Scientist: How does an antibody grip a surface where greasy side chains on strands lie beside loops rich in small and polar residues? That is the problem at this site on quercetin 2,3-dioxygenase.

The target sequence: MTVLETTQSNSSAIAALHKASVVKSGGGYRAEQGSDYEPGVNAETVGSKSLWLGMITLPAGKRTRAHVHEHHETALYMLSGDELELWTGDELQYRDIVRPGDYIFIPANMLHVAVNRGAQPAVFIGSRNEATAQESVVLRPEMDRKVP

The starting antibody Fv: VH: QVQLQQSDAELVKPGASVKISCKASGYDFTRQFLHWVKQKPEQGLEWIGYILAVVNRIKYNEKFKGKATLTADKSSSTAYMQLNSLTSEDSAVYFCKMYSKNYWGQGTTLTVSS VL: DIVMTQSQKFMSTSLGNRVSVTCKASQNVGSVVAWFQQKPGQSPKTLIYSASRRASGVPDRFTGSGSGTDFTLTINNVQSEDLAEYFCQQYDDYPYTFGGGTKLEIK

Colleague: All structures and binding effects here are model predictions, not experimental findings. Numbering runs sequentially along each chain rather than following an antibody scheme. At the start, heavy-chain CDR-H1 and CDR-H2 cover the strands around target Leu79 and Val123, while the light chain meets the loops carrying target Gly61 and Ala119.

Scientist: True or false: heavy-chain Val55 to Met strengthens binding.

Colleague: False; predicted binding gets weaker. This CDR-H2 valine rests against target Met55. The candidate has no reliable placement, so I can only infer that a longer side chain fits poorly. Valine stays.

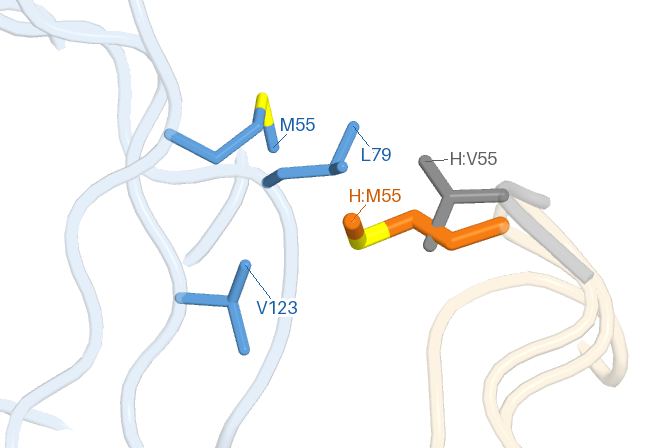
Heavy-chain Val55 to Met, with the old side chain gray, the new one orange, and target Met55, Leu79 and Val123 blue. Here and below, any dashes link polar atoms that lie close in one sampled model; the text follows the consensus of the predictions, so the two can differ.

Scientist: Does heavy-chain Phe33 to Ile, together with heavy-chain Ser100 to Val, give the target a stronger partner than the parent, our best design so far?

Colleague: No, a far weaker one is predicted. In CDR-H1, Phe33 lies against target Gln120, Pro121 and Val123; in CDR-H3, Ser100 hydrogen-bonds to target Asp82. The candidate gives up both ring and hydroxyl, and its position is uncertain. Either loss could be responsible, and neither mutation is kept.

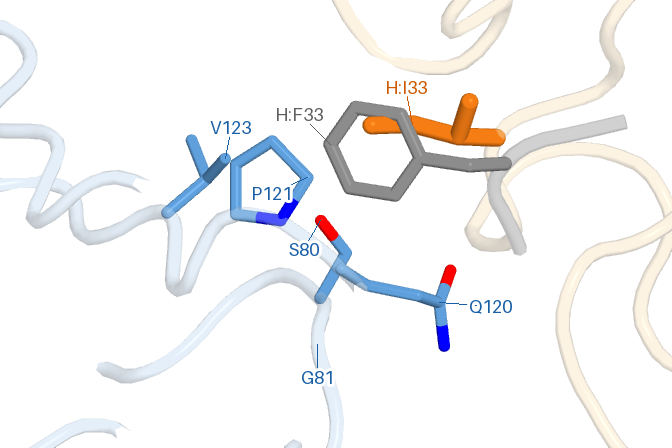
Heavy-chain Phe33 to Ile, with target Gln120, Pro121 and Val123.

Scientist: Tell me whether heavy-chain Arg57 to Met affects binding.

Colleague: It seems to: predicted binding improves. The CDR-H2 arginine forms a salt bridge with target Glu38, hydrogen-bonds to target Thr57 and touches target Val123. Methionine loses both polar links, keeps the Val123 contact and adds target Met55. A nonpolar side chain probably suits this patch because it spares the cost of stripping water from a charge. This candidate becomes the parent.

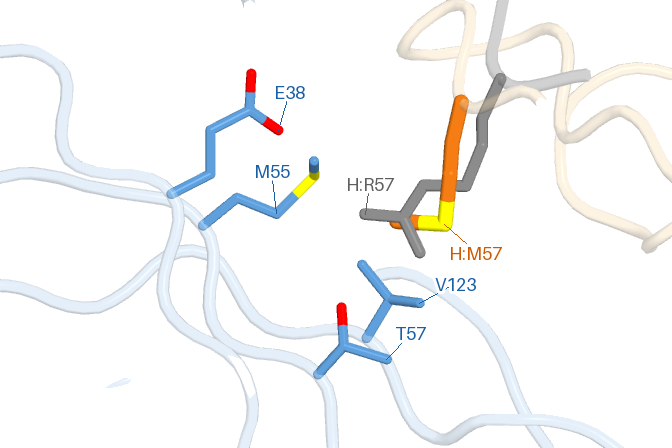
Heavy-chain Arg57 to Met, with target Glu38, Met55, Thr57 and Val123.

Scientist: Does heavy-chain Val54 to Ile help or hurt?

Colleague: Neither, in the prediction. Both residues lean on target Leu79 from CDR-H2, and the extra carbon finds no new partner. The parent keeps valine.

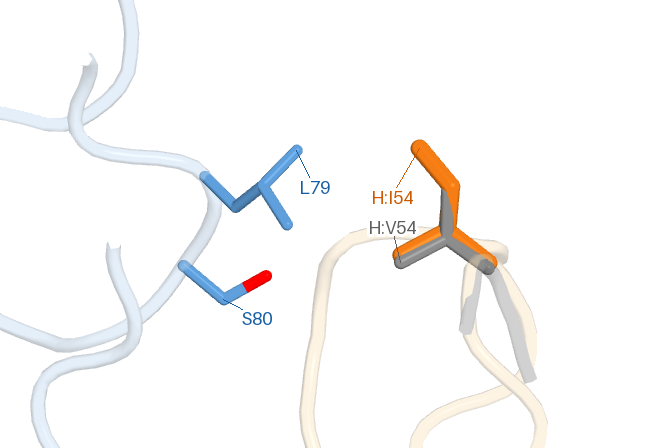
Heavy-chain Val54 to Ile, with target Leu79 and Ser80.

Scientist: How do heavy-chain Leu52 to Pro and light-chain Ser50 to Met alter recognition?

Colleague: Modelled recognition worsens sharply. In the parent, the CDR-H2 leucine touches target Ser80 and Val123, and the CDR-L2 serine hydrogen-bonds to the backbone of target Arg117. Proline may distort its loop, and methionine lacks the hydroxyl, but no dependable structure emerges and the effects cannot be separated. Both are dropped.

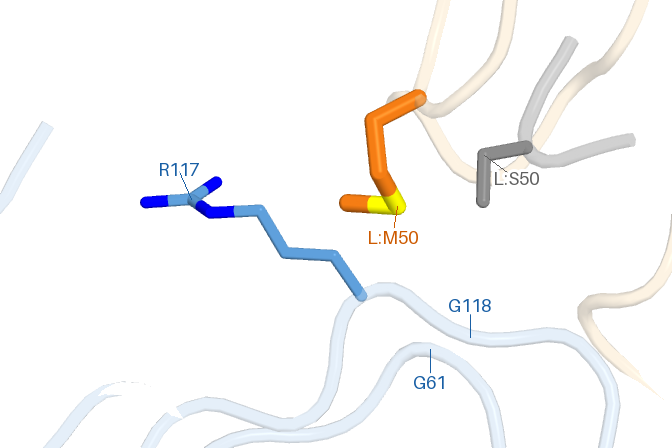
Light-chain Ser50 to Met, with target Gly61, Arg117 and Gly118.

Scientist: Would heavy-chain Val54 to Tyr help or hurt the interaction?

Colleague: Hurt, and badly, by prediction. Valine and isoleucine both sit against target Leu79, whereas the tyrosine candidate cannot be placed with confidence. The spot may accommodate a modest aliphatic group but not a large ring. The parent stands.

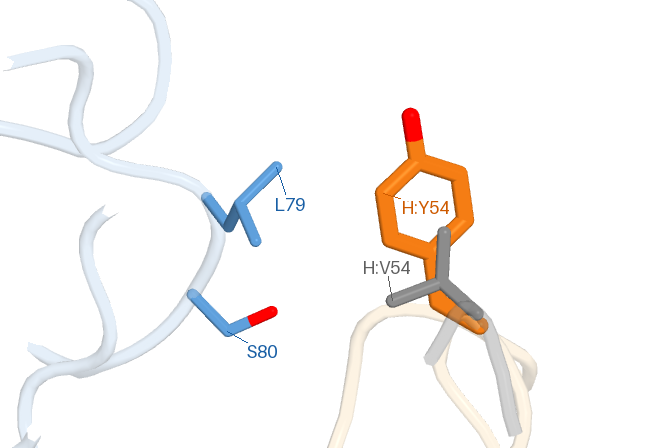
Heavy-chain Val54 to Tyr, with target Leu79 and Ser80.

Scientist: True or false: heavy-chain Arg31 to Ile with light-chain Arg53 to Gln strengthens binding.

Colleague: False; computed binding gets much weaker. The CDR-H1 arginine hydrogen-bonds to target Tyr77 and, through its backbone, to target Ser80. The CDR-L2 arginine sits near target Arg117, another positive charge. Glutamine might ease that repulsion while isoleucine forfeits the side-chain hydrogen bond, but the candidate's contacts are unresolved and neither mutation is tested alone. Both arginines remain.

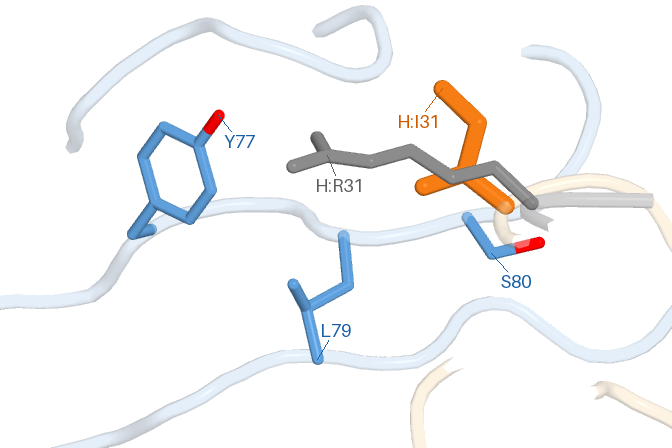
Heavy-chain Arg31 to Ile, with target Tyr77, Leu79 and Ser80.

Scientist: Tell me whether heavy-chain Tyr99 to Gly affects binding.

Colleague: It appears to: modelled binding improves. The CDR-H3 tyrosine rests on target Ala119. Glycine instead makes a backbone hydrogen bond to target Gln120, and heavy-chain His35 gains a hydrogen bond to that same glutamine. Removing the ring plausibly lets these polar groups meet. This is the new parent.

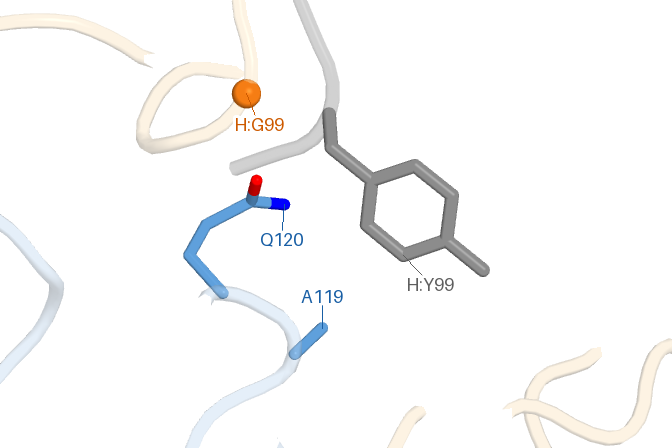
Heavy-chain Tyr99 to Gly, with target Ala119 and Gln120.

Scientist: Do heavy-chain Tyr50 to Trp and light-chain Tyr91 to Trp make a stronger partner than that parent?

Colleague: No, the expected partner is far weaker. The CDR-H2 tyrosine touches target Pro121, and the CDR-L3 tyrosine covers target Ala60 and Ala119. Larger rings may crowd either spot, though that is a guess without a trustworthy bound structure. Both tyrosines stay.

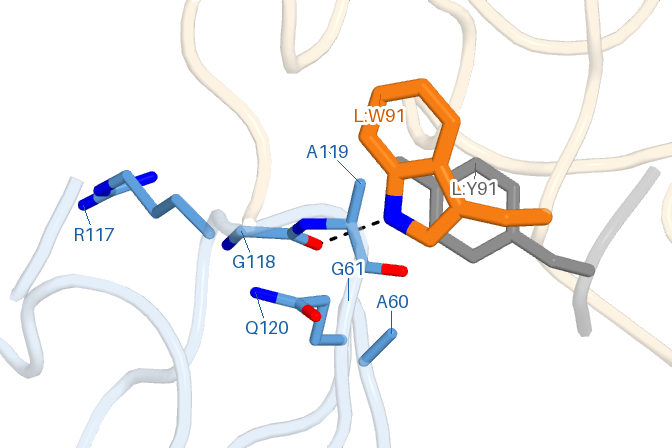
Light-chain Tyr91 to Trp, with target Ala60, Ala119 and neighbouring residues.

Scientist: Does heavy-chain Gly99 to Gln help or hurt?

Colleague: It hurts predicted binding. Glutamine touches target Ala119, as tyrosine does, and the backbone hydrogen bond to target Gln120 disappears. That bond seems worth more than the packing, so glycine is retained.

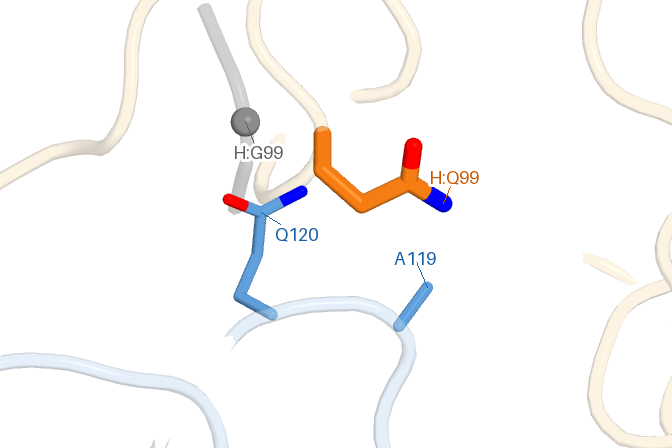
Heavy-chain Gly99 to Gln, with target Ala119 and Gln120.

Scientist: How does heavy-chain Phe33 to Thr alter recognition?

Colleague: Computed recognition worsens. Threonine still touches target Pro121 and hydrogen-bonds to target Gln120 through both side chain and backbone, but no longer reaches target Val123. That glutamine also gains a hydrogen bond from heavy-chain Gln32 and packing from heavy-chain Ser100. Meanwhile, heavy-chain Arg31 trades its bonds to target Tyr77 and Ser80, and its packing against target Leu79, for a bond to that leucine's backbone. The new polar contacts apparently fail to repay these losses. Phenylalanine stays.

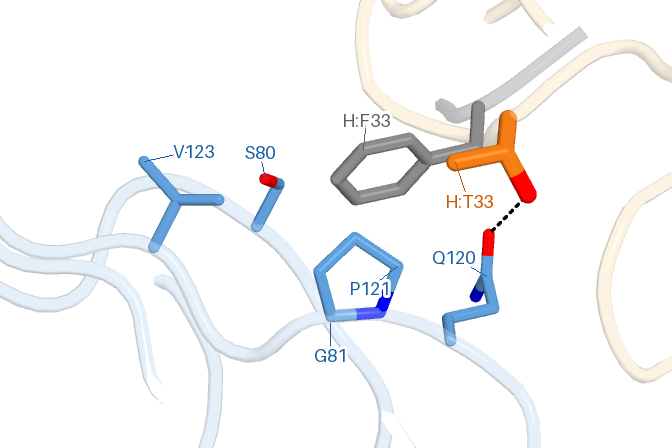
Heavy-chain Phe33 to Thr, with target Ser80, Gln120, Pro121 and Val123.

Scientist: Would light-chain Val32 to Asn with light-chain Ala55 to Leu help or hurt?

Colleague: Help, according to the prediction. In CDR-L1, asparagine preserves valine's contact with target Gly61 and adds a hydrogen bond to its backbone, which glycine leaves accessible. Neither residue at position 55 in CDR-L2 touches the target steadily, and light-chain Ser50 loses its bond to the backbone of target Arg117. Asparagine offers the visible explanation, but leucine could contribute indirectly. Both enter the parent.

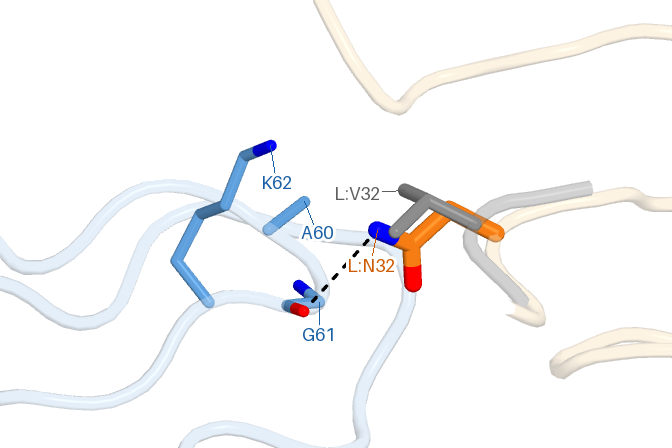
Light-chain Val32 to Asn, with target Ala60, Gly61 and Lys62.

Scientist: True or false: heavy-chain Tyr50 to His with heavy-chain Leu52 to Asn strengthens binding.

Colleague: False; predicted binding falls steeply. The tyrosine lies against target Pro121, and the leucine against target Ser80 and Val123. More polar replacements may cover this largely nonpolar surface poorly, but the candidate has no convincing placement and neither mutation can be singled out. The parent is unchanged.

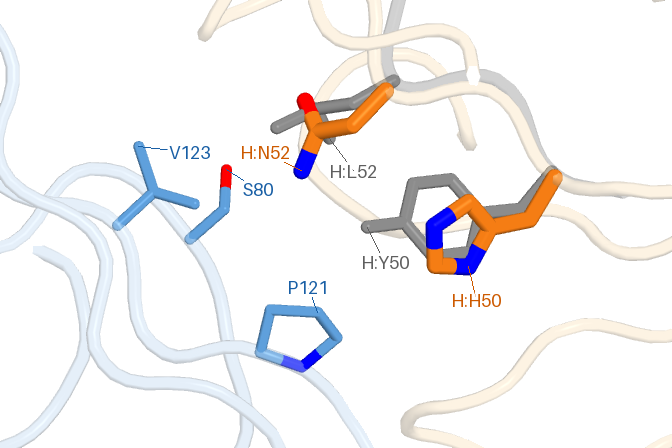
Heavy-chain Leu52 to Asn and Tyr50 to His, laid onto the parent's pose, with target Ser80, Pro121 and Val123.

Scientist: Does heavy-chain Gly99 to Ser give the target a stronger partner?

Colleague: No, a weaker one in the model. Serine touches target Gln120 without glycine's backbone hydrogen bond, and heavy-chain Ser100 loses its bonds to target Asp82 and Gln120. Even a small side chain seems to disturb this loop, so glycine remains.

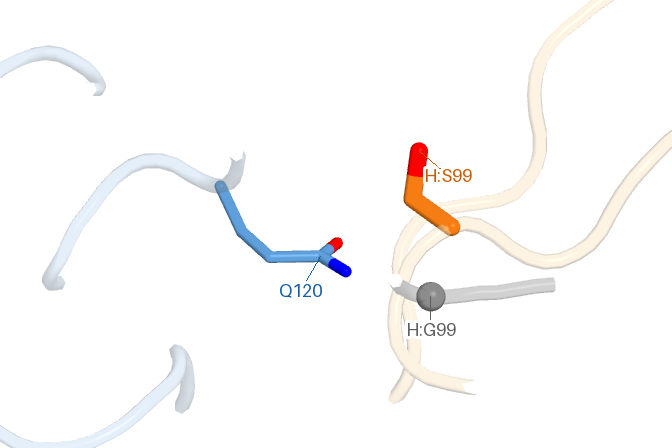
Heavy-chain Gly99 to Ser, with target Gln120.

Scientist: Tell me whether heavy-chain Thr30 to Ala with heavy-chain Gln32 to Glu affects binding.

Colleague: It doesn't appear to; predicted binding is about the same. Neither CDR-H1 position has a lasting target contact before or after. Heavy-chain Arg31 does lose its packing against target Leu79, and heavy-chain Ser100 its bonds to target Asp82 and Gln120, so the contacts do not explain the tie. The parent is kept.

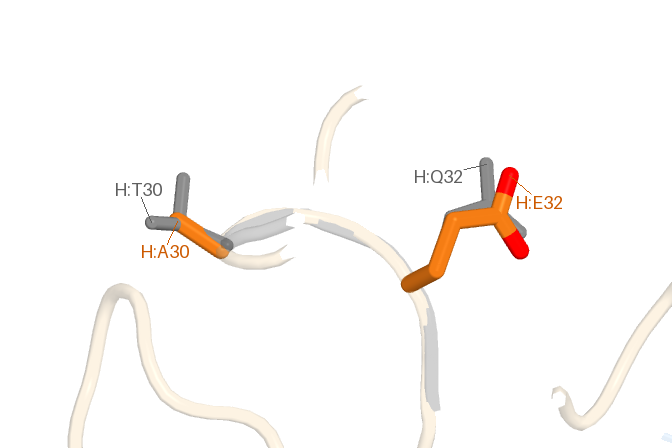
Heavy-chain Thr30 to Ala and Gln32 to Glu, with no target residue near enough to draw.

Scientist: Which design comes out best overall?

Colleague: The one carrying heavy-chain Arg57 to Met and Tyr99 to Gly, plus light-chain Val32 to Asn and Ala55 to Leu. It is predicted to bind far better than the start, with a confidently modelled interface.

Its sequence: VH: QVQLQQSDAELVKPGASVKISCKASGYDFTRQFLHWVKQKPEQGLEWIGYILAVVNMIKYNEKFKGKATLTADKSSSTAYMQLNSLTSEDSAVYFCKMGSKNYWGQGTTLTVSS VL: DIVMTQSQKFMSTSLGNRVSVTCKASQNVGSNVAWFQQKPGQSPKTLIYSASRRLSGVPDRFTGSGSGTDFTLTINNVQSEDLAEYFCQQYDDYPYTFGGGTKLEIK

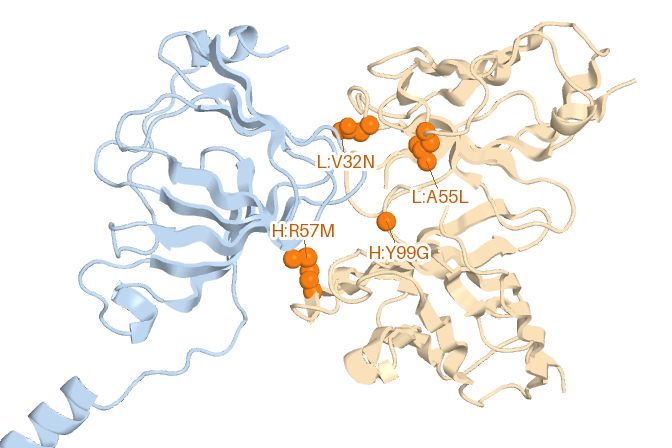
The whole final complex, with the target pale blue, the binder pale orange, and side chains that differ from the start as orange spheres.

Scientist: So what does this target want from a binder?

Colleague: The predictions favor nonpolar cover over target Met55, Leu79, Pro121 and Val123. The heavy chain supplies it through rings at 33 and 50, leucine at 52, compact aliphatic residues at 54 and 55, and methionine at 57. Alongside, heavy-chain Arg31 hydrogen-bonds to target Tyr77 and Ser80.

At the loops, they favor well-placed polar groups. Heavy-chain His35, Ser100 and the backbone of Gly99 converge on target Gln120, with Ser100 also reaching target Asp82. Light-chain Asn32 bonds to the backbone of target Gly61, light-chain Asp92 pairs with target Lys62, and light-chain Tyr91 covers target Ala60 and Ala119.

They argue against a side chain at heavy-chain 99, a large ring at heavy-chain 54, extra length at heavy-chain 55, and exchanging the ring at heavy-chain 33 for hydrogen bonds.